The target was a transglycosylase SLT domain-containing protein.

Target sequence: MANSNTNVFAIKTLQSLLRELSLYKGRIDGLFGQGCRDAFILMLKTHTPSFNKTLYQGSYDASQVFTLVQTGLAAVGLYTKRIDGLWGQGTLDGFNELVEFYRKAKGLPSYWFAWSGNPNVPAAGVEKYQAWLAHWGKPADNVSYILSCNALETGRTFNPAARNPKSGAVGLIQFMPKTTAPDLGTTADALAKMTFVEQQDYVFKYFEKYGYIKKCKTLEDYYLSIFMPKLVGKSPDEVVASRGSLTYSQNVGFDIGNKGYYTVGDIASAINQFYWDGMDPKNRKVI

Starting minibinder: MRRKTANEYFDEFYDRYKDELAELGYDESQKDDLRKWFIENHDWLYDYYGDDFDLLLYYLRFAR

Predicted structure:
Amino acid sequence: MANSNTNVFAIKTLQSLLRELSLYKGRIDGLFGQGCRDAFILMLKTHTPSFNKTLYQGSYDASQVFTLVQTGLAAVGLYTKRIDGLWGQGTLDGFNELVEFYRKAKGLPSYWFAWSGNPNVPAAGVEKYQAWLAHWGKPADNVSYILSCNALETGRTFNPAARNPKSGAVGLIQFMPKTTAPDLGTTADALAKMTFVEQQDYVFKYFEKYGYIKKCKTLEDYYLSIFMPKLVGKSPDEVVASRGSLTYSQNVGFDIGNKGYYTVGDIASAINQFYWDGMDPKNRKVI
Amino acid sequence: MRRKTANEYFDEFYDRYKDELAELGYDESQKDDLRKWFIENHDWLYDYYGDDFDLLLYYLRFAR
């Protein structure tokens, strides 16, 4: 099931963050045990000194990790939605706010957005995304979302000249040579000669010209706007393509497990993996 | 220590992942086209992925 309490990549990234904060000394294994729980409780008490850790009496298994996180965040006023054990935008926002509060309270370094530590992501490019998203009234954390889309589209290289071997698509959002590039008044070859920062102008034009930027609220919205905009808002169970269709053969990689089809949930899983990879402290610039 | 040529790099990658590549739409009929792409993009492919063939395969899984 997509977005379950068993998202191992999310749990491993939580563990990596906790270890970077010197709150967790165990393995990065995807198992949210006592050490992880103690680290989370310490952050909650640092945020809200009156926090009562007896909320966590008893044992939790992997299926309850996100319920535990939501419960703690709610108790300190950082989560206001239903406690449902589903890691959604509200849980992500609340957890990130708690971590940043803790870093500030302890005088620890702050980390910039996801992927900001990649040597091929220029600081000027990050700042350019910040300004663009602020202009459109988007939360600052959406910089991490668009950079994670760039990571997926370029294979984590962030090379504006990255060229797809099947389609000839190029760059930060894999501009299509026969459709999106000419629709934006350019060519794939011209895009491939641009720097990261120069090519961002065409990323902005893409999201603006087709009205996508106004609809983007979640990580999945940004990526689906790039990949197949008609899927924005669809159920995770929605079948996108099956074996025998051109859409399937062009994007067979989303069919993890070789099922003969892929869903919106499979696409969402792919971009979430790139997001969690980018949130690892090793991939973030210290500011 | 010696930097691999584009053809050496492609051959090593392709021989290791031939079956997985076929599942991703890079079957034997596409081998020459994929080799050409490796040649045209050798510098950044080699510099970014090196011997991390699992990561390069992961990129090709989501390339569109």

All structures and effects on binding described here were computed, not measured, and may be mistaken.

The first round mutated the binder's Tyr26 to Phe, in a loop, and Gln30 to Met, in helix 2. The result ranked about level with the starting design. Neither version had a reliable placement on the target, so no contacts could be compared, and the start remained the working design.

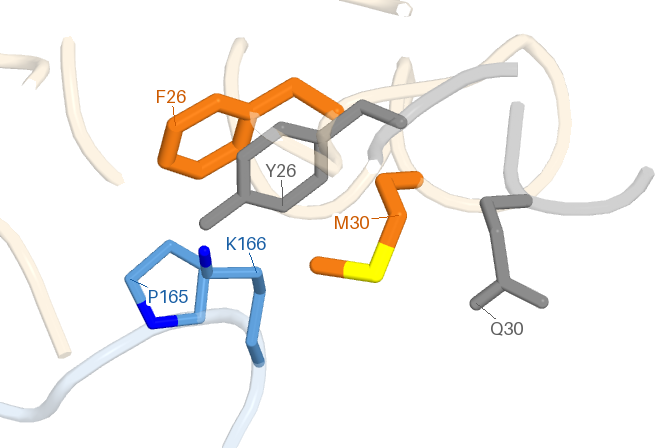
Tyr26 to Phe and Gln30 to Met near target Pro165 and Lys166, with old side chains in gray, new ones in orange and target residues in blue. Dashes in these pictures mark polar contacts in a single prediction; some don't hold up in repeat predictions, and the text doesn't count them.

Round two changed Tyr49 to Phe in helix 2 and Tyr58 to His in helix 3, and scored about the same as the working design. Phe49 lay against the target's Thr157, and His58 hydrogen-bonded to its Arg156. These contacts brought no clear advantage, and neither mutation was kept.

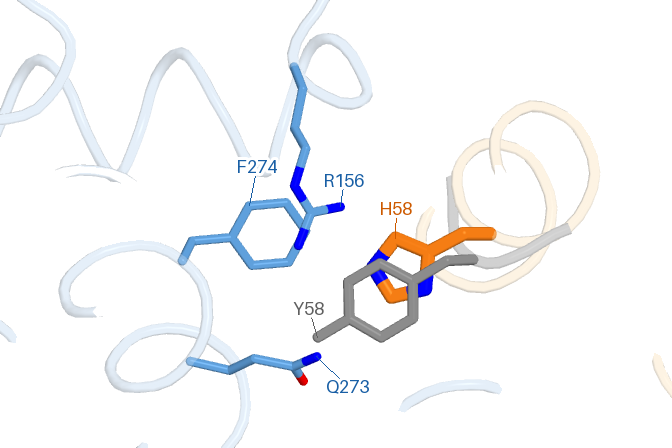
Tyr58 to His, with target Arg156, Gln273 and Phe274.

Tyr26 to Phe was next paired with Ala63 to Gly, in the binder's C-terminal tail. The ranking was essentially unchanged. Removing a hydroxyl and a methyl group left the binder's position uncertain, and the pair was dropped.

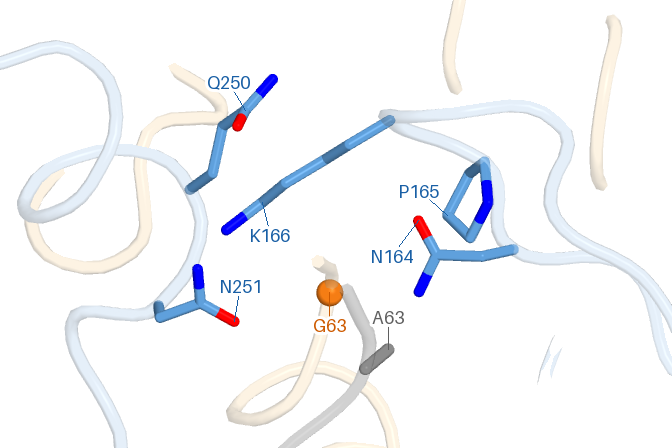
Ala63 to Gly, with target Asn164, Pro165, Lys166, Gln250 and Asn251.

In round four, Arg61 to Leu and Phe62 to Thr, both in helix 3, ranked worse than the working design and were discarded. They removed a positive charge and an aromatic ring, but with no trustworthy pose for either design, contacts could not explain the decline.

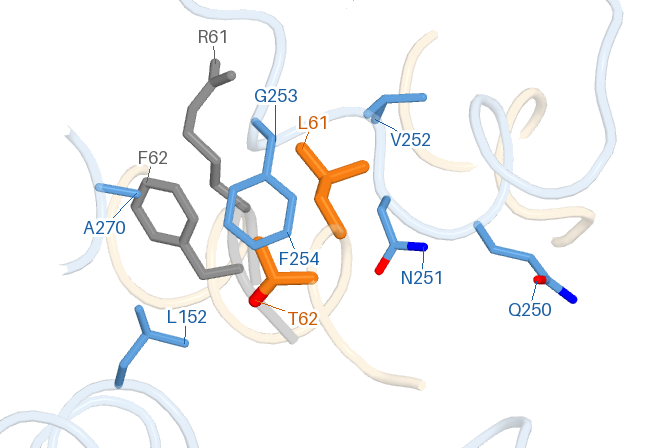
Arg61 to Leu and Phe62 to Thr, with target residues including Leu152, Gly253, Phe254 and Ala270.

Round five tested Leu55 to Tyr alone, in helix 3, and it scored on a par with the working design. The larger ring did not settle the binder onto a site, so the starting sequence stayed.

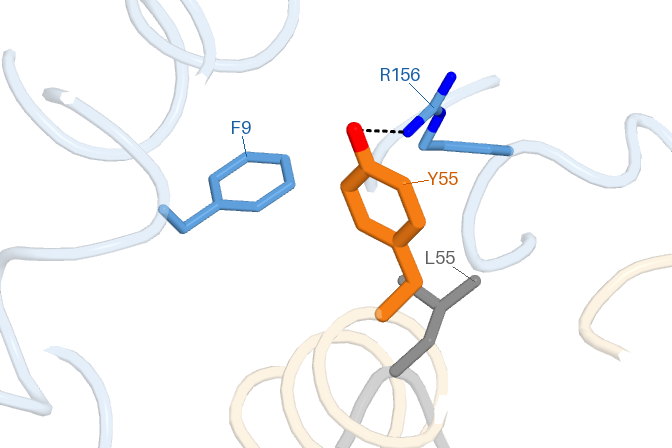
Leu55 to Tyr, with target Phe9 and Arg156.

Round six combined Tyr26 to Phe with Arg64 to Asn at the binder's C-terminus, and the ranking hardly moved. The placement was still too uncertain to show what the shorter, neutral end residue did. Neither mutation was retained.

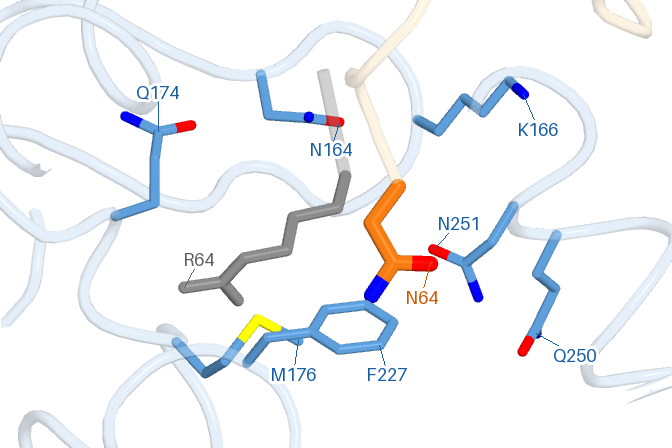
Arg64 to Asn, with target residues including Asn164, Gln174, Met176 and Phe227.

With Tyr58 to Glu and Ala63 to Gly, round seven scored far above the working design. The binder now had a well-defined pose, in which Glu58 formed a salt bridge with the target's Arg156 and rested against its Phe274. Gly63 only grazed target Asn164.

A carboxylate complements arginine's positive charge, which the earlier His58 could not do. Since Gly63 had also appeared in round three without a gain, Glu58 was the likelier cause, although it was never tested alone. This became the working design.

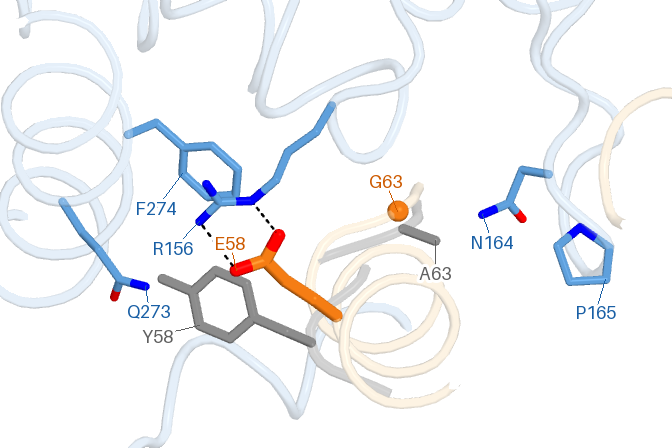
Tyr58 to Glu and Ala63 to Gly, with target Arg156, Asn164, Pro165, Gln273 and Phe274.

Round eight returned Glu58 to Tyr and changed its helix 3 neighbor Tyr59 to Trp. It ranked far worse. Tyr58 still touched target Phe274, but the salt bridge to Arg156 was gone. Tyr59 had lain on the target's Thr154 and Gly155 and hydrogen-bonded to Gln174. Trp59 kept that packing and reached Ala162, but bonded to the Glu153 backbone instead.

Nearby, the binder's Phe62 left target Ala270 and Phe274 for Gly253, and its Arg64 lost a hydrogen bond to the Ile226 backbone. The missing charge pair and the bulkier ring could both have contributed, and both mutations were rejected.

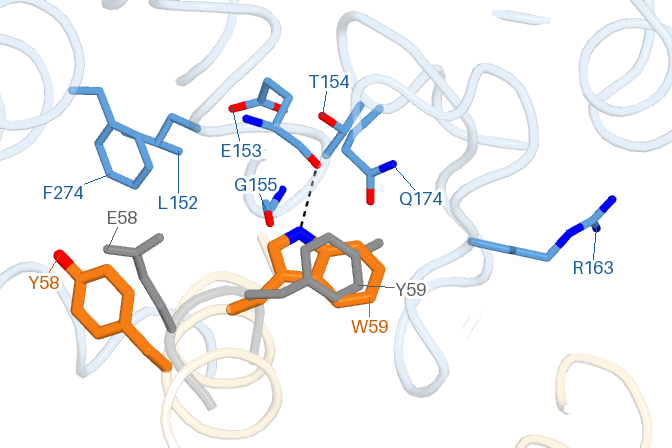
Glu58 to Tyr and Tyr59 to Trp, with target residues including Glu153, Thr154, Gly155, Gln174 and Phe274.

Round nine brought Tyr26 to Asp, Tyr59 to Leu, Arg61 to Ser and Arg64 to Gln, which together scored far below the working design. Asp26 traded the ring's packing on target Pro165 and Lys166 for a salt bridge to Lys166. Leu59 held on to Gly155 but lost Thr154 and Gln174. Where Arg61 had leaned on Gly253, Ser61 made backbone hydrogen bonds to Val252 and Gly253.

Arg64 had formed a salt bridge with target Glu153, hydrogen-bonded to Ser167 and the backbones of Ile173 and Ile226, and packed against Ile226 and Phe227. Gln64 kept only the Phe227 contact. New polar contacts, including a salt bridge from binder Glu23 to target Arg243, apparently could not make up for these losses. The set was dropped, with no single mutation shown to be responsible.

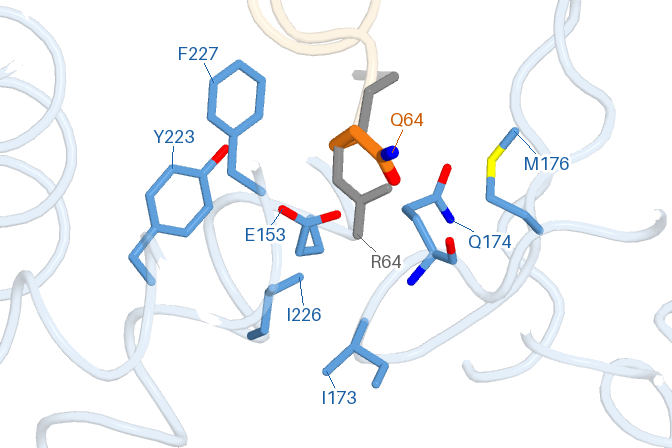
Arg64 to Gln, with target residues including Glu153, Ile173, Gln174, Ile226 and Phe227.

Asp52 to Asn, in the loop before helix 3, was the only mutation of round ten, and it ranked better. Neither side chain made lasting contact with the target, and the binder's Arg64 actually lost its hydrogen bond to the Ile226 backbone. The contacts did not explain the gain, though removing a negative charge may have acted indirectly. Asn52 joined the working design.

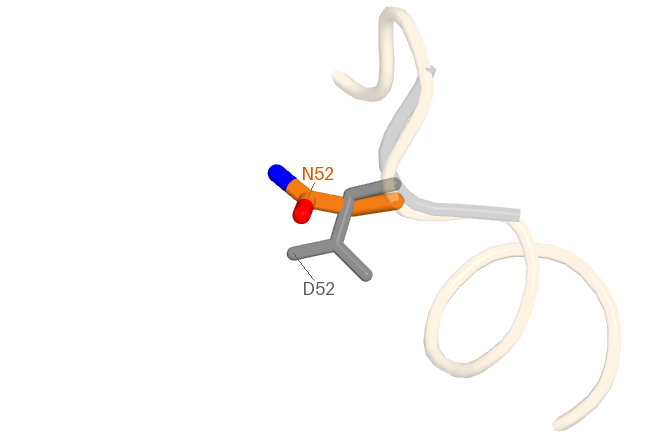
Asp52 to Asn, with no target residue near enough to be drawn.

In round eleven, Glu58 to Phe and Leu60 to Phe, both in helix 3, put the design far below the working one. The binder no longer had a dependable pose. Phe58 could not replace the glutamate's salt bridge to target Arg156, and Phe60 may have been too bulky where leucine had fitted against Pro165. Both were discarded.

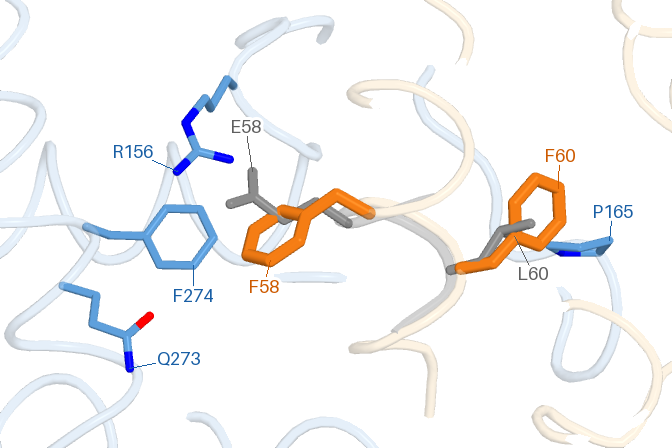
Glu58 to Phe and Leu60 to Phe, with target Arg156, Pro165, Gln273 and Phe274.

Round twelve changed Glu23 to Ile in helix 1 and Tyr59 to Glu, and ranked far worse. Again the placement became uncertain. Glu23 had only brushed target Val252, whereas Tyr59 had covered Thr154 and Gly155 and hydrogen-bonded to Gln174 and the backbones of Arg163 and Asn164. Replacing that ring with a charge, close to the target's acidic Glu153, was probably the more damaging step. The working design was unchanged.

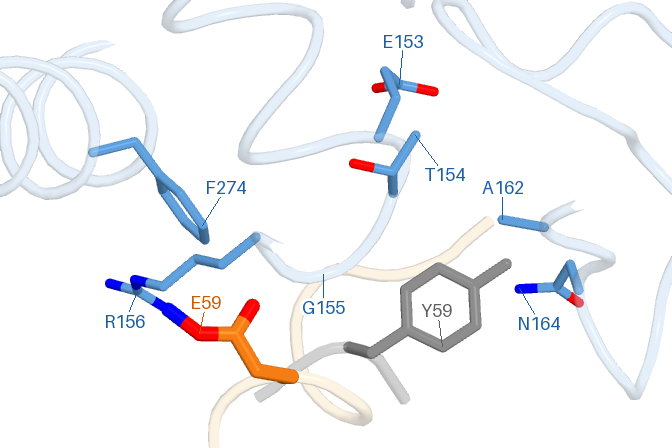
Tyr59 to Glu, with target residues including Glu153, Thr154, Gly155 and Asn164.

Round thirteen mutated Leu24 to Ile in helix 1, Gln30 to Met, Leu55 to Tyr and Tyr59 to Phe, and scored above the working design. Ile24 lost the backbone hydrogen bond that Leu24 had made to target Lys166, touching that residue and Val252 only lightly, but the binder's Gly25 picked up such a bond. Met30 packed against Lys166, where Gln30 had made no stable contact.

Tyr55 lay against target Arg156, which leucine had scarcely reached. Phe59 gave up the tyrosine's hydrogen bonds but stayed on Thr154 and Gly155 and packed against Arg163 and Asn164. Long lysine and arginine side chains offer surfaces that suit methionine and aromatic rings, so fuller packing plausibly explained the gain. Met30 and Tyr55 had not helped earlier, perhaps because the binder then lacked a settled pose. All four mutations were carried forward.

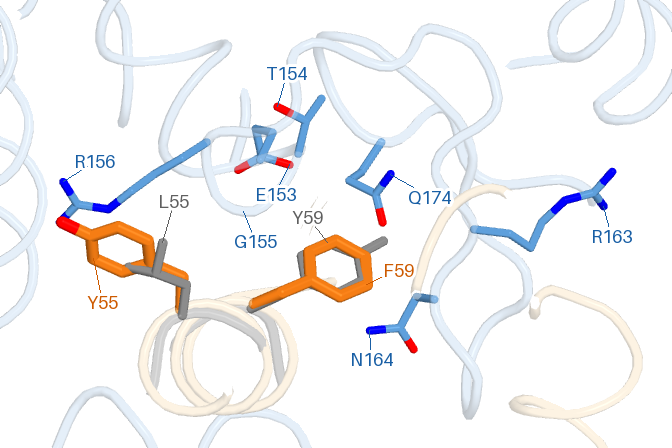
Tyr59 to Phe and Leu55 to Tyr, with target residues including Thr154, Gly155, Arg156, Arg163 and Asn164.

Leu34 to Ile and Tyr49 to Arg in helix 2, with Tyr55 to Leu and Leu60 to Met in helix 3, ranked far worse in round fourteen. Leu34 and Leu60 had both packed on target Pro165, but Ile34 lost touch and Met60 only skimmed it. Tyr49 had hydrogen-bonded to the Gly155 backbone and rested on Thr157, while Arg49 found no steady partner. Leu55 made only faint contact with Arg156.

The binder's Trp44 gained packing on target Arg163, and its Tyr48 bonded to the backbones of Thr154 and Gly155. That seemingly did not offset weaker contact at every mutated position, and none of the four was kept.

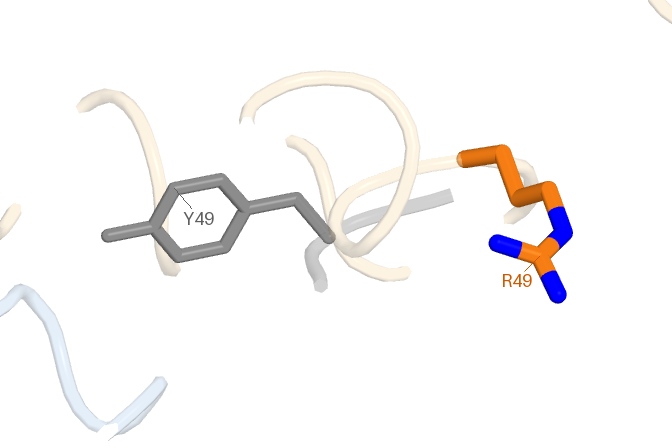
Tyr49 to Arg, with the old binder overlaid on the new pose and no target residue within drawing range.

Round fifteen reverted Tyr55 to Leu and Phe59 to Tyr, and scored below the working design. Leu55 still packed on target Arg156, though with a smaller side chain. Tyr59 regained hydrogen bonds to Gln174 and the Arg163 backbone in place of packing on Arg163 and Asn164. The hydroxyl's bonds may not have repaid the cost of shedding water. Because Ile24 and Met30 were still present, the result supported Tyr55 and Phe59 as a pair without separating them, and both stayed.

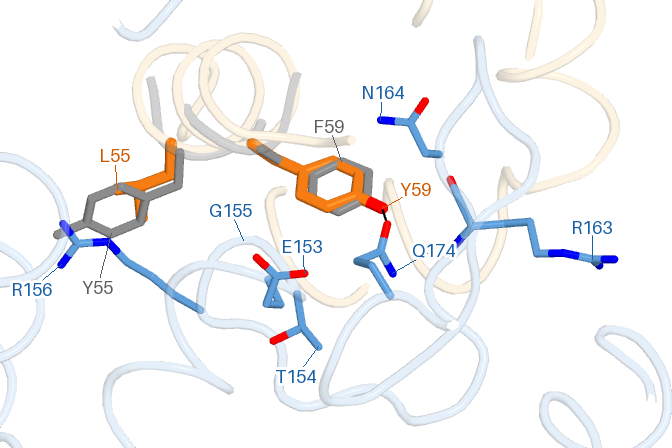
Phe59 to Tyr and Tyr55 to Leu, with target residues including Gly155, Arg156, Arg163, Asn164 and Gln174.

The best design overall came from round thirteen and carried Ile24, Met30, Asn52, Tyr55, Glu58, Phe59 and Gly63. It ranked far better than the start, and its interface was predicted with confidence.

Final minibinder: MRRKTANEYFDEFYDRYKDELAEIGYDESMKDDLRKWFIENHDWLYDYYGDNFDYLLEFLRFGR

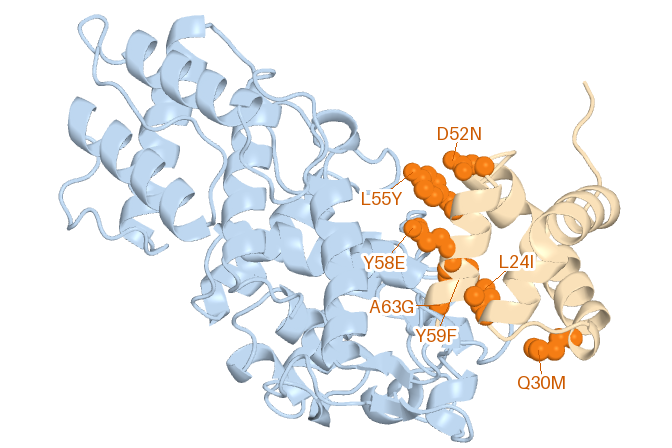
The final complex, with the target in pale blue, the binder in pale orange and the side chains that differ from the start as orange spheres.

For this target, the predictions favored an interface built around helix 3 and the binder's tail. They favored an acidic Glu58 paired with target Arg156, Tyr55 alongside it, and a ring at position 59, Phe in the best design, over target Thr154, Gly155, Arg163 and Asn164. Hydrophobic Phe62 sat against the target's Leu152, Phe254, Ala270 and Phe274, and the long, basic Arg64 reached Glu153 and Phe227.

Around that core, the preferred models enclosed target Pro165 with the binder's Tyr26, Leu34, Trp37 and Leu60, met Lys166 with Gly25, Tyr26 and Met30, and covered Thr157 with the aromatic Trp44, Tyr48 and Tyr49. Neutral Asn was preferred to Asp at binder position 52, away from the interface.

The predictions argued against replacing Glu58 with an aromatic residue, putting Trp, Leu or Glu at position 59, shortening Arg64, swapping Tyr26 or Tyr49 for a charged residue, or reshaping the leucines on Pro165. Each of these warnings came from combined mutations, so none was established for a single position.